# Design review: a minibinder against reactive intermediate/imine deaminase

The target is a reactive intermediate/imine deaminase, or possibly one domain of it. Its site consists mostly of three loops, which offer exposed backbone and hydrophobic side chains, along with a lysine from a helix.

Target sequence: MNSKKKIDTGGAVMGPYSPGISVKDHIWLSGQIDISQDGIEEQTKGTLTKIDGLLEAAGSSREDLVKVTVLMTDIGFYSTINEVYSEWLGDAMPPARAAYAVRDLPAGALVEIVCEAFRGSGVNES

The starting design is a 92-residue minibinder that meets the site with its third and fourth helices and the loop between them.

Starting sequence: SLLREIAEAVLELTEQEERAVLEPGRPAGPSEEAVERIRARIERLPPEVAGKAQTLREILGALARSRSWPSPRNALRTFASFKSALRQIRDA

In silico complex, binder last:
Amino acid sequence: MNSKKKIDTGGAVMGPYSPGISVKDHIWLSGQIDISQDGIEEQTKGTLTKIDGLLEAAGSSREDLVKVTVLMTDIGFYSTINEVYSEWLGDAMPPARAAYAVRDLPAGALVEIVCEAFRGSGVNES
Amino acid sequence: SLLREIAEAVLELTEQEERAVLEPGRPAGPSEEAVERIRARIERLPPEVAGKAQTLREILGALARSRSWPSPRNALRTFASFKSALRQIRDA
Repeated sequence: MNSKKKIDTGGAVMGPYSPGISVKDHIWLSGQIDISQDGIEEQTKGTLTKIDGLLEAAGSSREDLVKVTVLMTDIGFYSTINEVYSEWLGDAMPPARAAYAVRDLPAGALVEIVCEAFRGSGVNES
Repeated sequence: SLLREIAEAVLELTEQEERAVLEPGRPAGPSEEAVERIRARIERLPPEVAGKAQTLREILGALARSRSWPSPRNALRTFASFKSALRQIRDA
């Protein structure tokens, strides 16, 4: 059965989108931002925390990420985003990634992160 | 209900910031005291509405900093999106 399932964390959405969609074990998350935080380091951390919450709601985790796209409003943010991202990722195998600057992001966000995962793909060997 | 009252208060702030973008001689953003008063009320919401509380927290934080946003046109679009979400919460 290949029905789409909406990933839901109970918040209100701010437009015509789902926070995430799963079909079987494939997971697509809408781009995440954290406009409650000020500054690039704090927005990156908050955005990654929201991604963790959506992955958990989908029965998955950051170890299952297969593709990440990082959007920023200034390429000068790249090294700070990488430091926060690398620390957050820890020992997980890094997913495929694209990173680039754009002119603007919604609601004055400095960073937006778009993720795809495959549930169960990040099984660690013991 | 407390949730409805908070959503209405944040909606009024959103409308205030929207008007300020459209008017010459822009006033300062919302006062720190007003923001903190609403934030404290959000933190008193019960856990059953934690998702809505998080949405309110995010919108309030963004409004507190909206004057630093680089594009007035994108600010107005964002305020429209905030109002839609806030009405969903108010009317739930």

All structures and outcomes here are computed, and none comes from a binding measurement. Each round mutates the working design, meaning the best binder so far, and is compared with it.

## 1. Glutamate 58 to leucine

The binder's Glu58, on helix 3, forms a salt bridge with target Lys50 and rests against Ser36, but also lies near the like charge of Asp34. With leucine here, predicted affinity decreases relative to the starting design.

The variant has no reliable pose. The salt bridge may be worth more than relief from the repulsion, and glutamate stays.

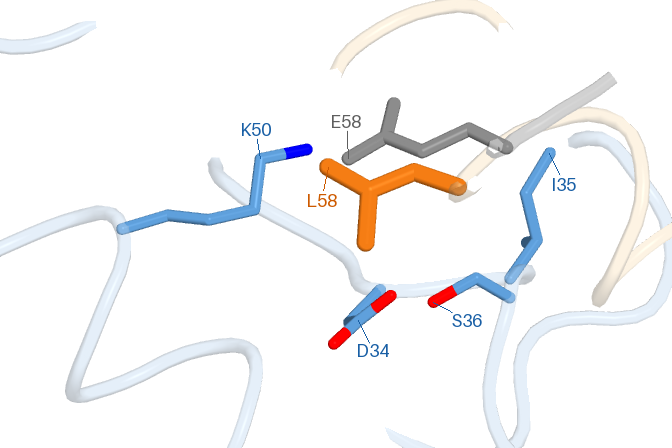
Glutamate 58 to leucine, overlaid on the earlier pose, with the old side chain gray, the new one orange, and target Asp34, Ile35, Ser36 and Lys50 blue. The close-ups each come from a single predicted structure, whose polar contacts are dashed; some don't hold up in repeat predictions, and the text doesn't count them.

## 2. Arginine 65 to tyrosine, glutamine 88 to phenylalanine

On helix 3, Arg65 hydrogen bonds to the backbone of target Ile35 and Ser36 and lies against Asp38. Gln88, on helix 4, only grazes target Ala12 and Val13. For this pair, the predicted binding verdict is unfavorable.

No dependable pose emerges, and both mutations are dropped. Tyrosine probably cannot reproduce arginine's hydrogen bonds, although either change could be responsible.

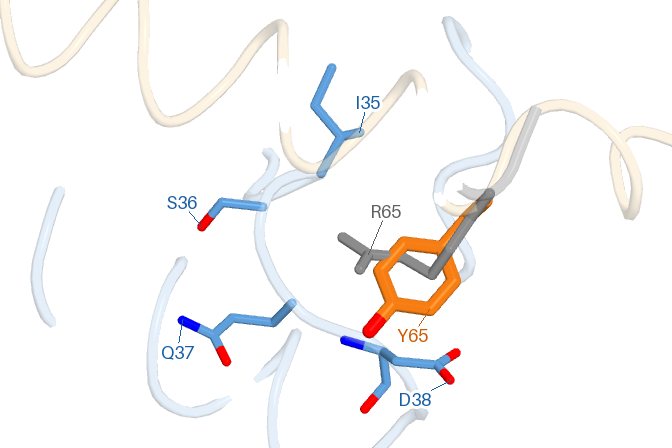
Arginine 65 to tyrosine, overlaid on the earlier pose beside target Ile35 through Asp38.

## 3. Alanine 62 to arginine

Ala62 of helix 3 sits against target Ile35. When arginine is introduced here, modelled binding declines.

The variant cannot be placed with confidence. A long, charged side chain plausibly fits poorly where a methyl group meets a hydrophobic surface, and alanine is retained.

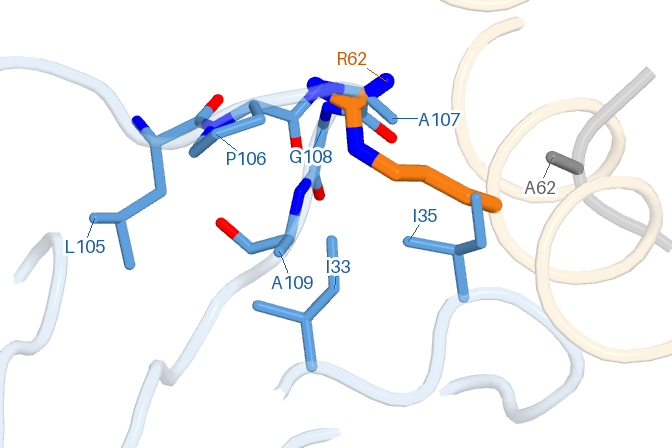
Alanine 62 to arginine, overlaid on the earlier pose among target Ile33, Ile35 and Leu105 through Ala109.

## 4. Tryptophan 69 to phenylalanine

Trp69, in the binder's connecting loop, covers target Ala107 and Gly108. What phenylalanine does is boost predicted binding, and it enters the working design.

The smaller ring keeps both contacts. Binder Pro70 now meets target Asp104, binder Gln88 meets target Ala12, and binder Asn74 moves its hydrogen bond from target Asp104 to the Leu105 backbone. A more compact aromatic may let its neighbors settle more closely.

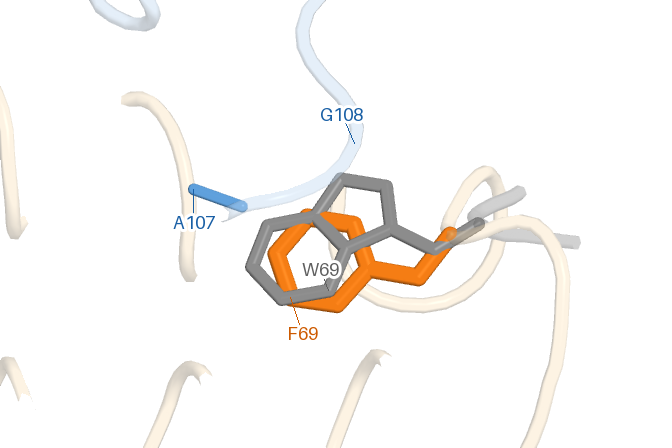
Tryptophan 69 to phenylalanine, with target Ala107 and Gly108.

## 5. Arginine 57 to asparagine

Arg57 of helix 3 only brushes target Ser36. When asparagine is modelled, the stability of the complex is essentially unaffected.

The new side chain is just as peripheral, which may explain the indifference. Binder Ala85 loses its contact with target Met14 at no evident cost. The working design keeps arginine.

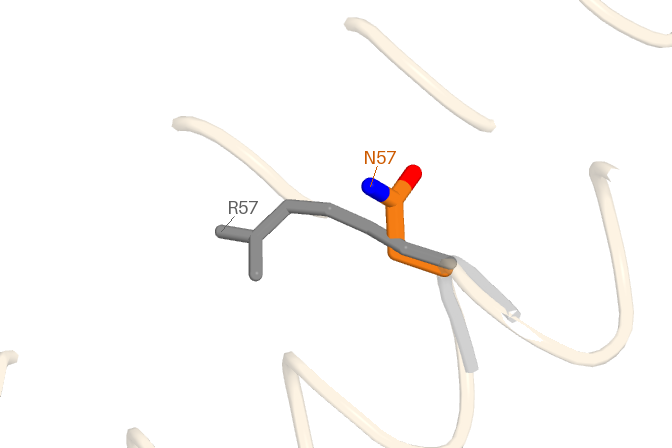
Arginine 57 to asparagine, with no target residue near enough to be drawn.

## 6. Alanine 85 to valine

In the working design, Ala85 of helix 4 lies against target Met14. After mutation to valine, predicted binding deteriorates.

Valine still touches that methionine, but binder Ser81 loses both its packing and its hydrogen bond there, and binder Gln88 leaves target Ala12. The branched side chain may hold the helix away from the loop. Alanine stays.

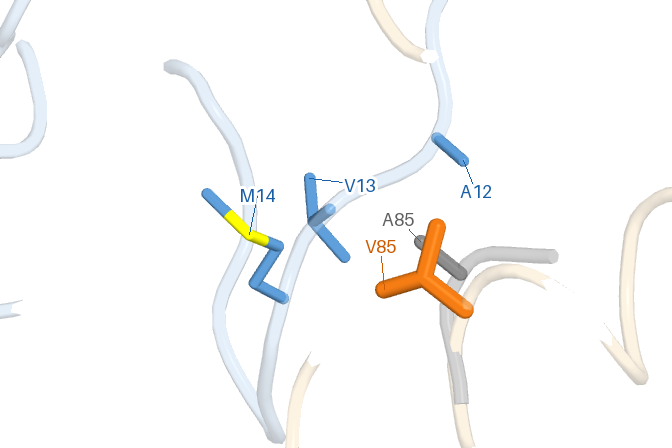
Alanine 85 to valine, with target Ala12, Val13 and Met14.

## 7. Alanine 85 to glutamate

The same alanine, facing target Met14, now becomes glutamate. Predicted affinity decreases sharply, and the mutation is discarded.

There is no trustworthy pose to inspect. Together with valine, the result suggests a tight space, with an added penalty for placing a charge against a nonpolar side chain.

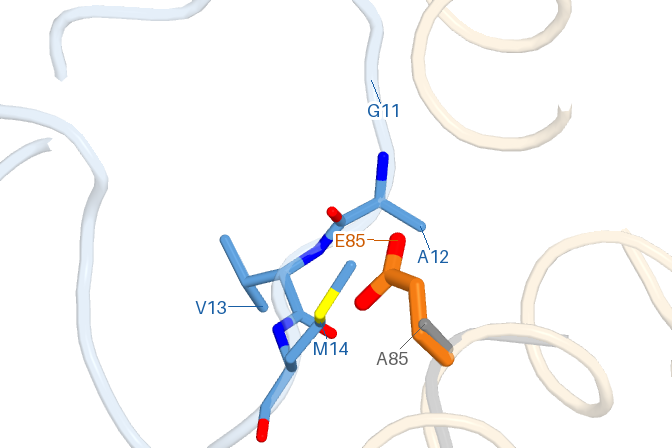
Alanine 85 to glutamate, overlaid on the earlier pose beside target Gly11 through Met14.

## 8. Serine 84 to tyrosine

Ser84 of helix 4 makes no consistent contact with the target. For tyrosine, the computed binding verdict is favorable, and the mutation is carried forward.

The ring lies across target Val13, Met14 and Gly15, and binder Pro70 gains target Gly108. Binder Arg65 gives up its contacts with target Gln37 and Asp38, and binder Phe82 leaves target Ala107. Covering a stretch of loop beyond serine's reach apparently outweighs these losses.

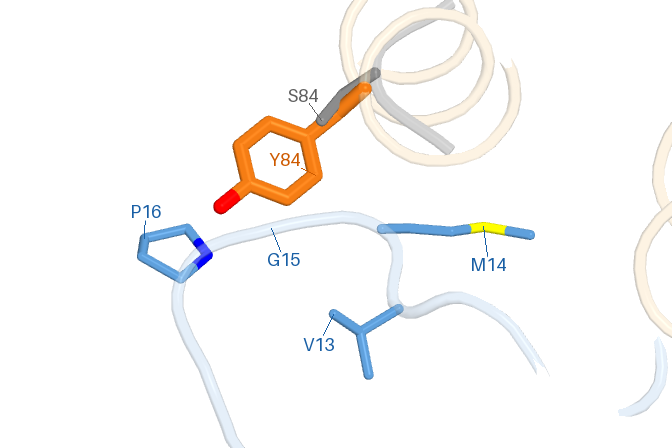
Serine 84 to tyrosine, with target Val13 through Pro16.

## 9. Glutamate 58 to arginine, alanine 85 to tyrosine, glutamine 88 to methionine

Binder Glu58 pairs with target Lys50. On helix 4, Ala85 now touches target Ala12 and Met14, while Gln88 hydrogen bonds to the backbone of target Val13. When all three mutations are introduced, modelled binding declines steeply.

The pose is uncertain, and none is kept. Arginine could repel target Lys50 and tyrosine could overfill the space at binder position 85, but their effects cannot be separated.

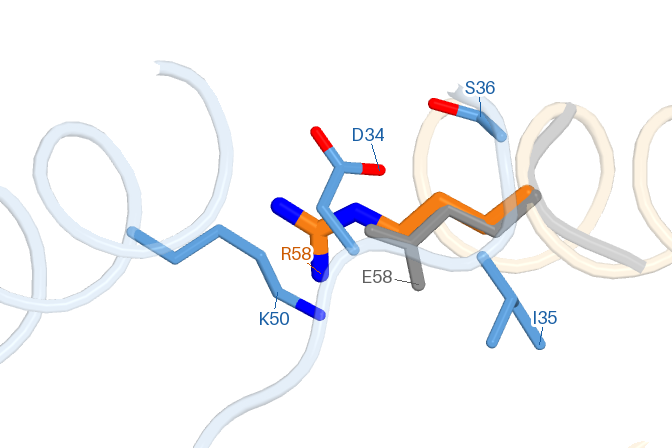
Glutamate 58 to arginine, overlaid on the earlier pose near target Asp34, Ile35, Ser36 and Lys50.

## 10. Asparagine 74 to serine, tyrosine 84 to methionine

On helix 4, Asn74 bonds to the backbone of target Leu105, and Tyr84 covers target Val13 through Gly15. The effect of the pair is to reduce predicted binding, so it is set aside.

Serine makes no lasting contact, and methionine merely skims the loop. Binder Pro70 loses target Gly108, and binder Thr78 loses its hydrogen bond to target Ala107. The binder's Arg65 and Phe82 recover the contacts lost in round 8, seemingly too little to offset loosening at two loops.

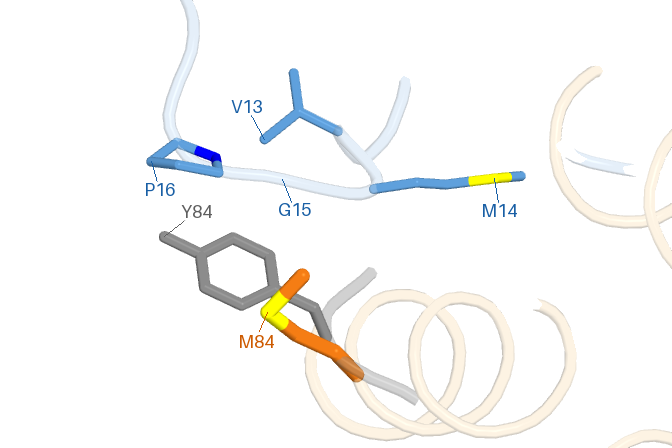
Tyrosine 84 to methionine, with target Val13 through Pro16.

## 11. Asparagine 74 to valine

Binder Asn74, the hydrogen-bond partner of target Leu105, now changes alone. When valine is modelled, the complex is destabilized.

Valine rests on target Asp104, but its side chain cannot hydrogen bond. Binder Pro70 also loses target Gly108, and binder Ser81 loses its bond to target Met14. A polar link to backbone seems more useful here than simple packing, and asparagine remains.

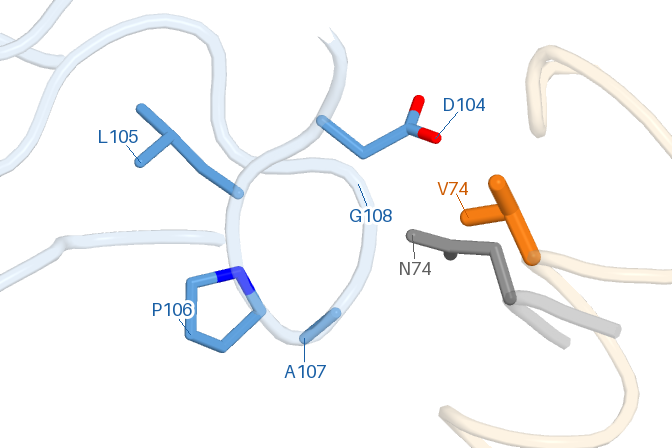
Asparagine 74 to valine, with target Asp104 through Gly108.

## 12. Phenylalanine 69 to asparagine

The binder's loop residue Phe69 currently rests on target Ala107. After mutation to asparagine, computed binding deteriorates.

Asparagine finds no stable contact. Binder Pro70 leaves target Gly108, and the binder's Asn74 and Thr78 lose their bonds to the target backbone. The ring, which is retained, probably helps seat this whole region.

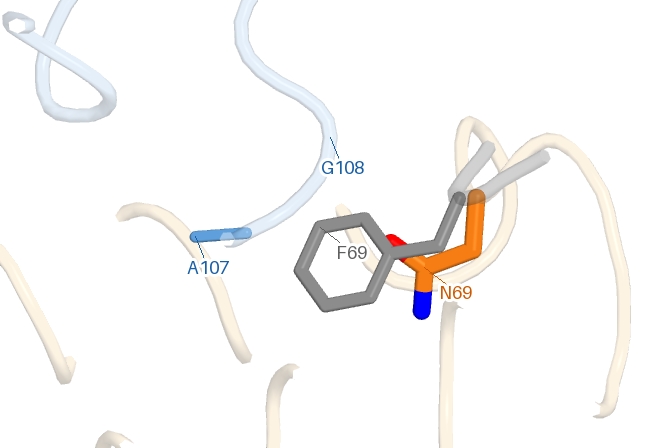
Phenylalanine 69 to asparagine, with target Ala107 and Gly108.

## 13. Lysine 52 to leucine, serine 81 to methionine

Lys52 of helix 3 shares a backbone-to-backbone hydrogen bond with target Gly10. Ser81 of helix 4 touches target Met14 and bonds to its backbone. Following both mutations, predicted affinity increases, and both join the working design.

Leucine keeps the backbone bond and adds packing against target Gly11 and Ala12. Methionine gives up serine's hydrogen bond but spans target Met14 and Pro106, while binder Phe82 regains target Ala107. Broader nonpolar coverage is the likely benefit, though each mutation's share is unknown.

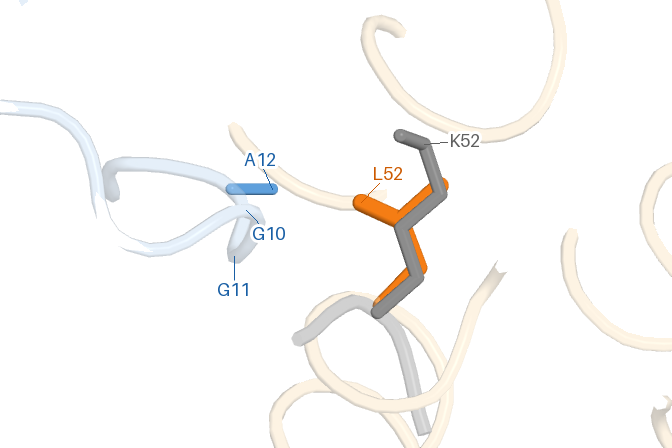
Lysine 52 to leucine, with target Gly10, Gly11 and Ala12.

## 14. Glutamine 88 to tyrosine

At this stage, binder Gln88 makes only glancing contact with target Ala12 and Val13. For tyrosine, the predicted binding verdict is neutral.

The ring does settle against target Ala12, but the contact may be too peripheral to matter. Glutamine stays.

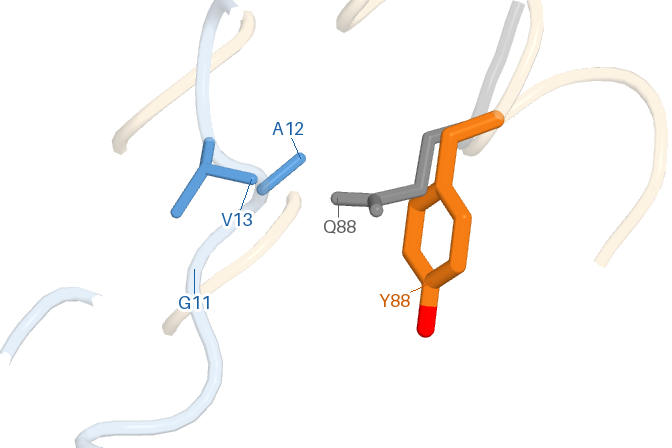
Glutamine 88 to tyrosine, with target Gly11, Ala12 and Val13.

## 15. Phenylalanine 69 to aspartate

Binder Phe69 still lies against target Ala107. When aspartate is introduced, predicted binding declines, so the ring is kept.

Aspartate holds no steady contact, and target Ala107 also loses its hydrogen bond with binder Thr78 and its packing with binder Phe82. As with asparagine, a short polar group appears unable to cover this nonpolar patch.

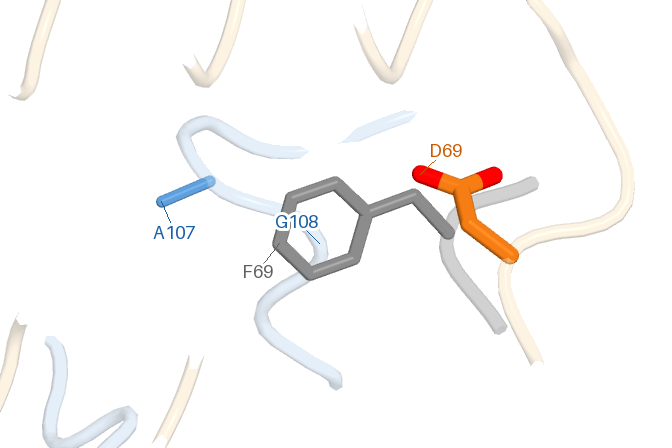
Phenylalanine 69 to aspartate, with target Ala107 and Gly108.

## 16. Threonine 55 to alanine, phenylalanine 82 to threonine

Thr55 of helix 3 bonds to the backbone of target Ala12. Phe82 of helix 4 touches all three target loops, at Met14, Ile35 and Ala107. What these mutations do is greatly reduce predicted binding, and neither is adopted.

The alanine scarcely reaches target Ala12, and the threonine only grazes target Met14. The binder's Leu52, Glu58 and Ile59 also lose interactions with target Ala12, Ile35 and Met14, respectively. Removing a hydrogen bond and a central ring together probably loosens the interface broadly.

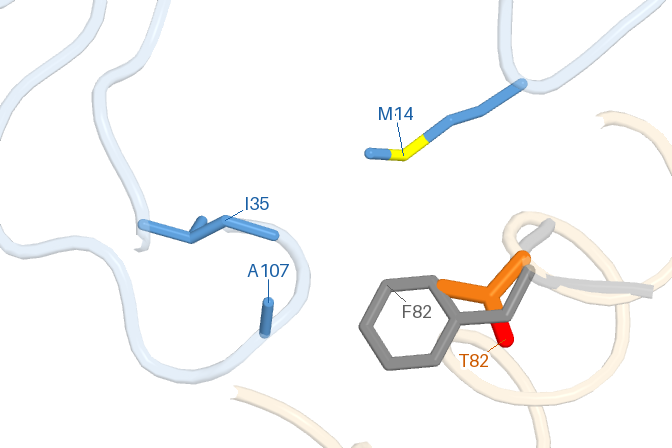
Phenylalanine 82 to threonine, with target Met14, Ile35 and Ala107.

## 17. Glutamine 16 to alanine, glycine 61 to alanine, threonine 78 to serine

Gln16 of helix 1 and Gly61 of helix 3 have no regular target contact. Thr78 of helix 4 touches target Ala107 and bonds to its backbone. When the three mutations are modelled, the complex is stabilized, and all are carried forward.

In the binder, Ala16 remains off the interface, Ser78 preserves threonine's interactions, Ala61 gains target Ser36, and Arg65 regains its bond to the backbone of target Gln37. Replacing glycine with alanine may also steady the helix, but no mutation is tested alone.

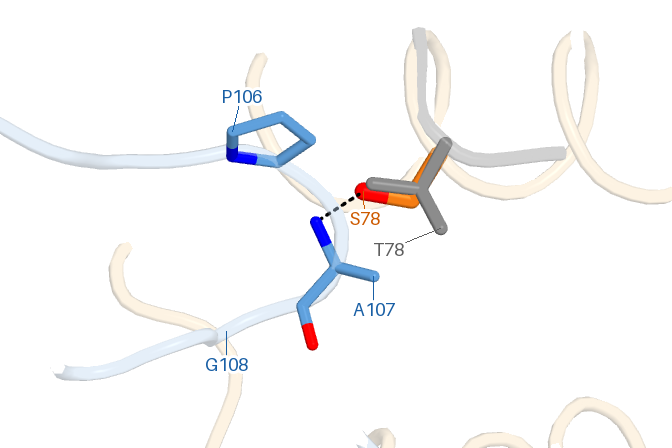
Threonine 78 to serine, with target Pro106, Ala107 and Gly108.

## 18. Arginine 65 to lysine, proline 70 to tryptophan

Binder Arg65 bonds to the backbone of target Ile35 and Gln37 and lies against Asp38. Pro70, in the binder's loop, touches target Asp104. After both mutations, predicted binding deteriorates severely, and the pair is rejected.

Lysine keeps the bond to target Ile35 and forms a salt bridge with Asp38, but loses Gln37. Tryptophan finds no consistent partner, and binder Phe69 comes away from target Ala107 and Gly108. Losing proline's rigidity may disturb the loop, though lysine could also contribute.

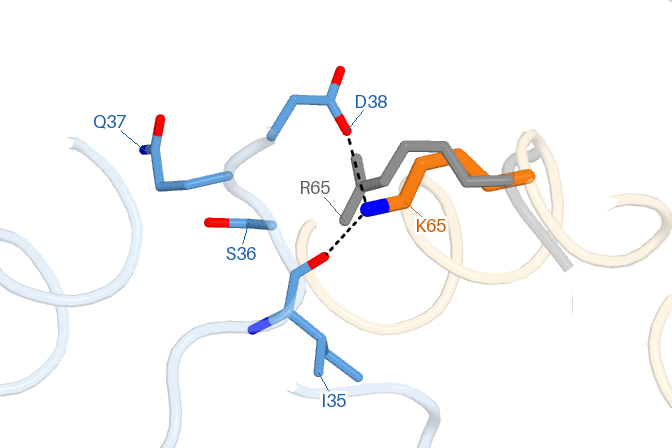
Arginine 65 to lysine, with target Ile35 through Asp38.

## The resulting design and what the target wants

The best design is the one from round 17. It carries Ala16, Leu52, Ala61, Phe69, Ser78, Met81 and Tyr84, has a confidently modelled interface, and is predicted to bind far better than the start.

Final sequence: SLLREIAEAVLELTEAEERAVLEPGRPAGPSEEAVERIRARIERLPPEVAGLAQTLREILAALARSRSFPSPRNALRSFAMFKYALRQIRDA

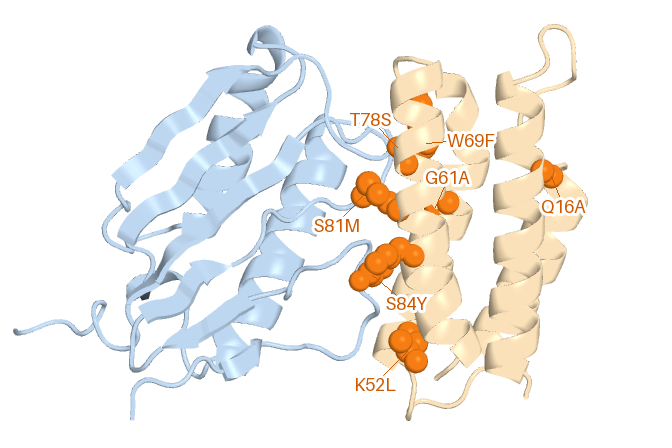
The final complex, with the target pale blue, the binder pale orange and side chains that differ from the start as orange spheres.

The predictions favor a nonpolar surface around target Met14, supplied by the binder's Ile59, Met81, Phe82, Tyr84 and Ala85. Binder Leu52 and Ile89 extend it to target Ala12. At binder position 69, facing target Ala107 and Gly108, phenylalanine does better than tryptophan, asparagine or aspartate.

They also favor hydrogen bonds to the target's exposed loop backbone, made by the binder's Thr55, Glu58, Arg65, Asn74 and Ser78, with Glu58 also pairing with target Lys50. Support for binder positions 52, 55, 61, 65, 70, 78, 81 and 82 comes only from combined mutations and is less certain. Positions 57 and 88 tolerate the single changes tried.

On these predictions, a binder should keep small side chains at 62 and 85, aromatic rings at 69, 82 and 84, and probably proline at 70. It should avoid bulk or charge at the two small positions, short polar residues at 69, and nonpolar replacements for Glu58 or Asn74.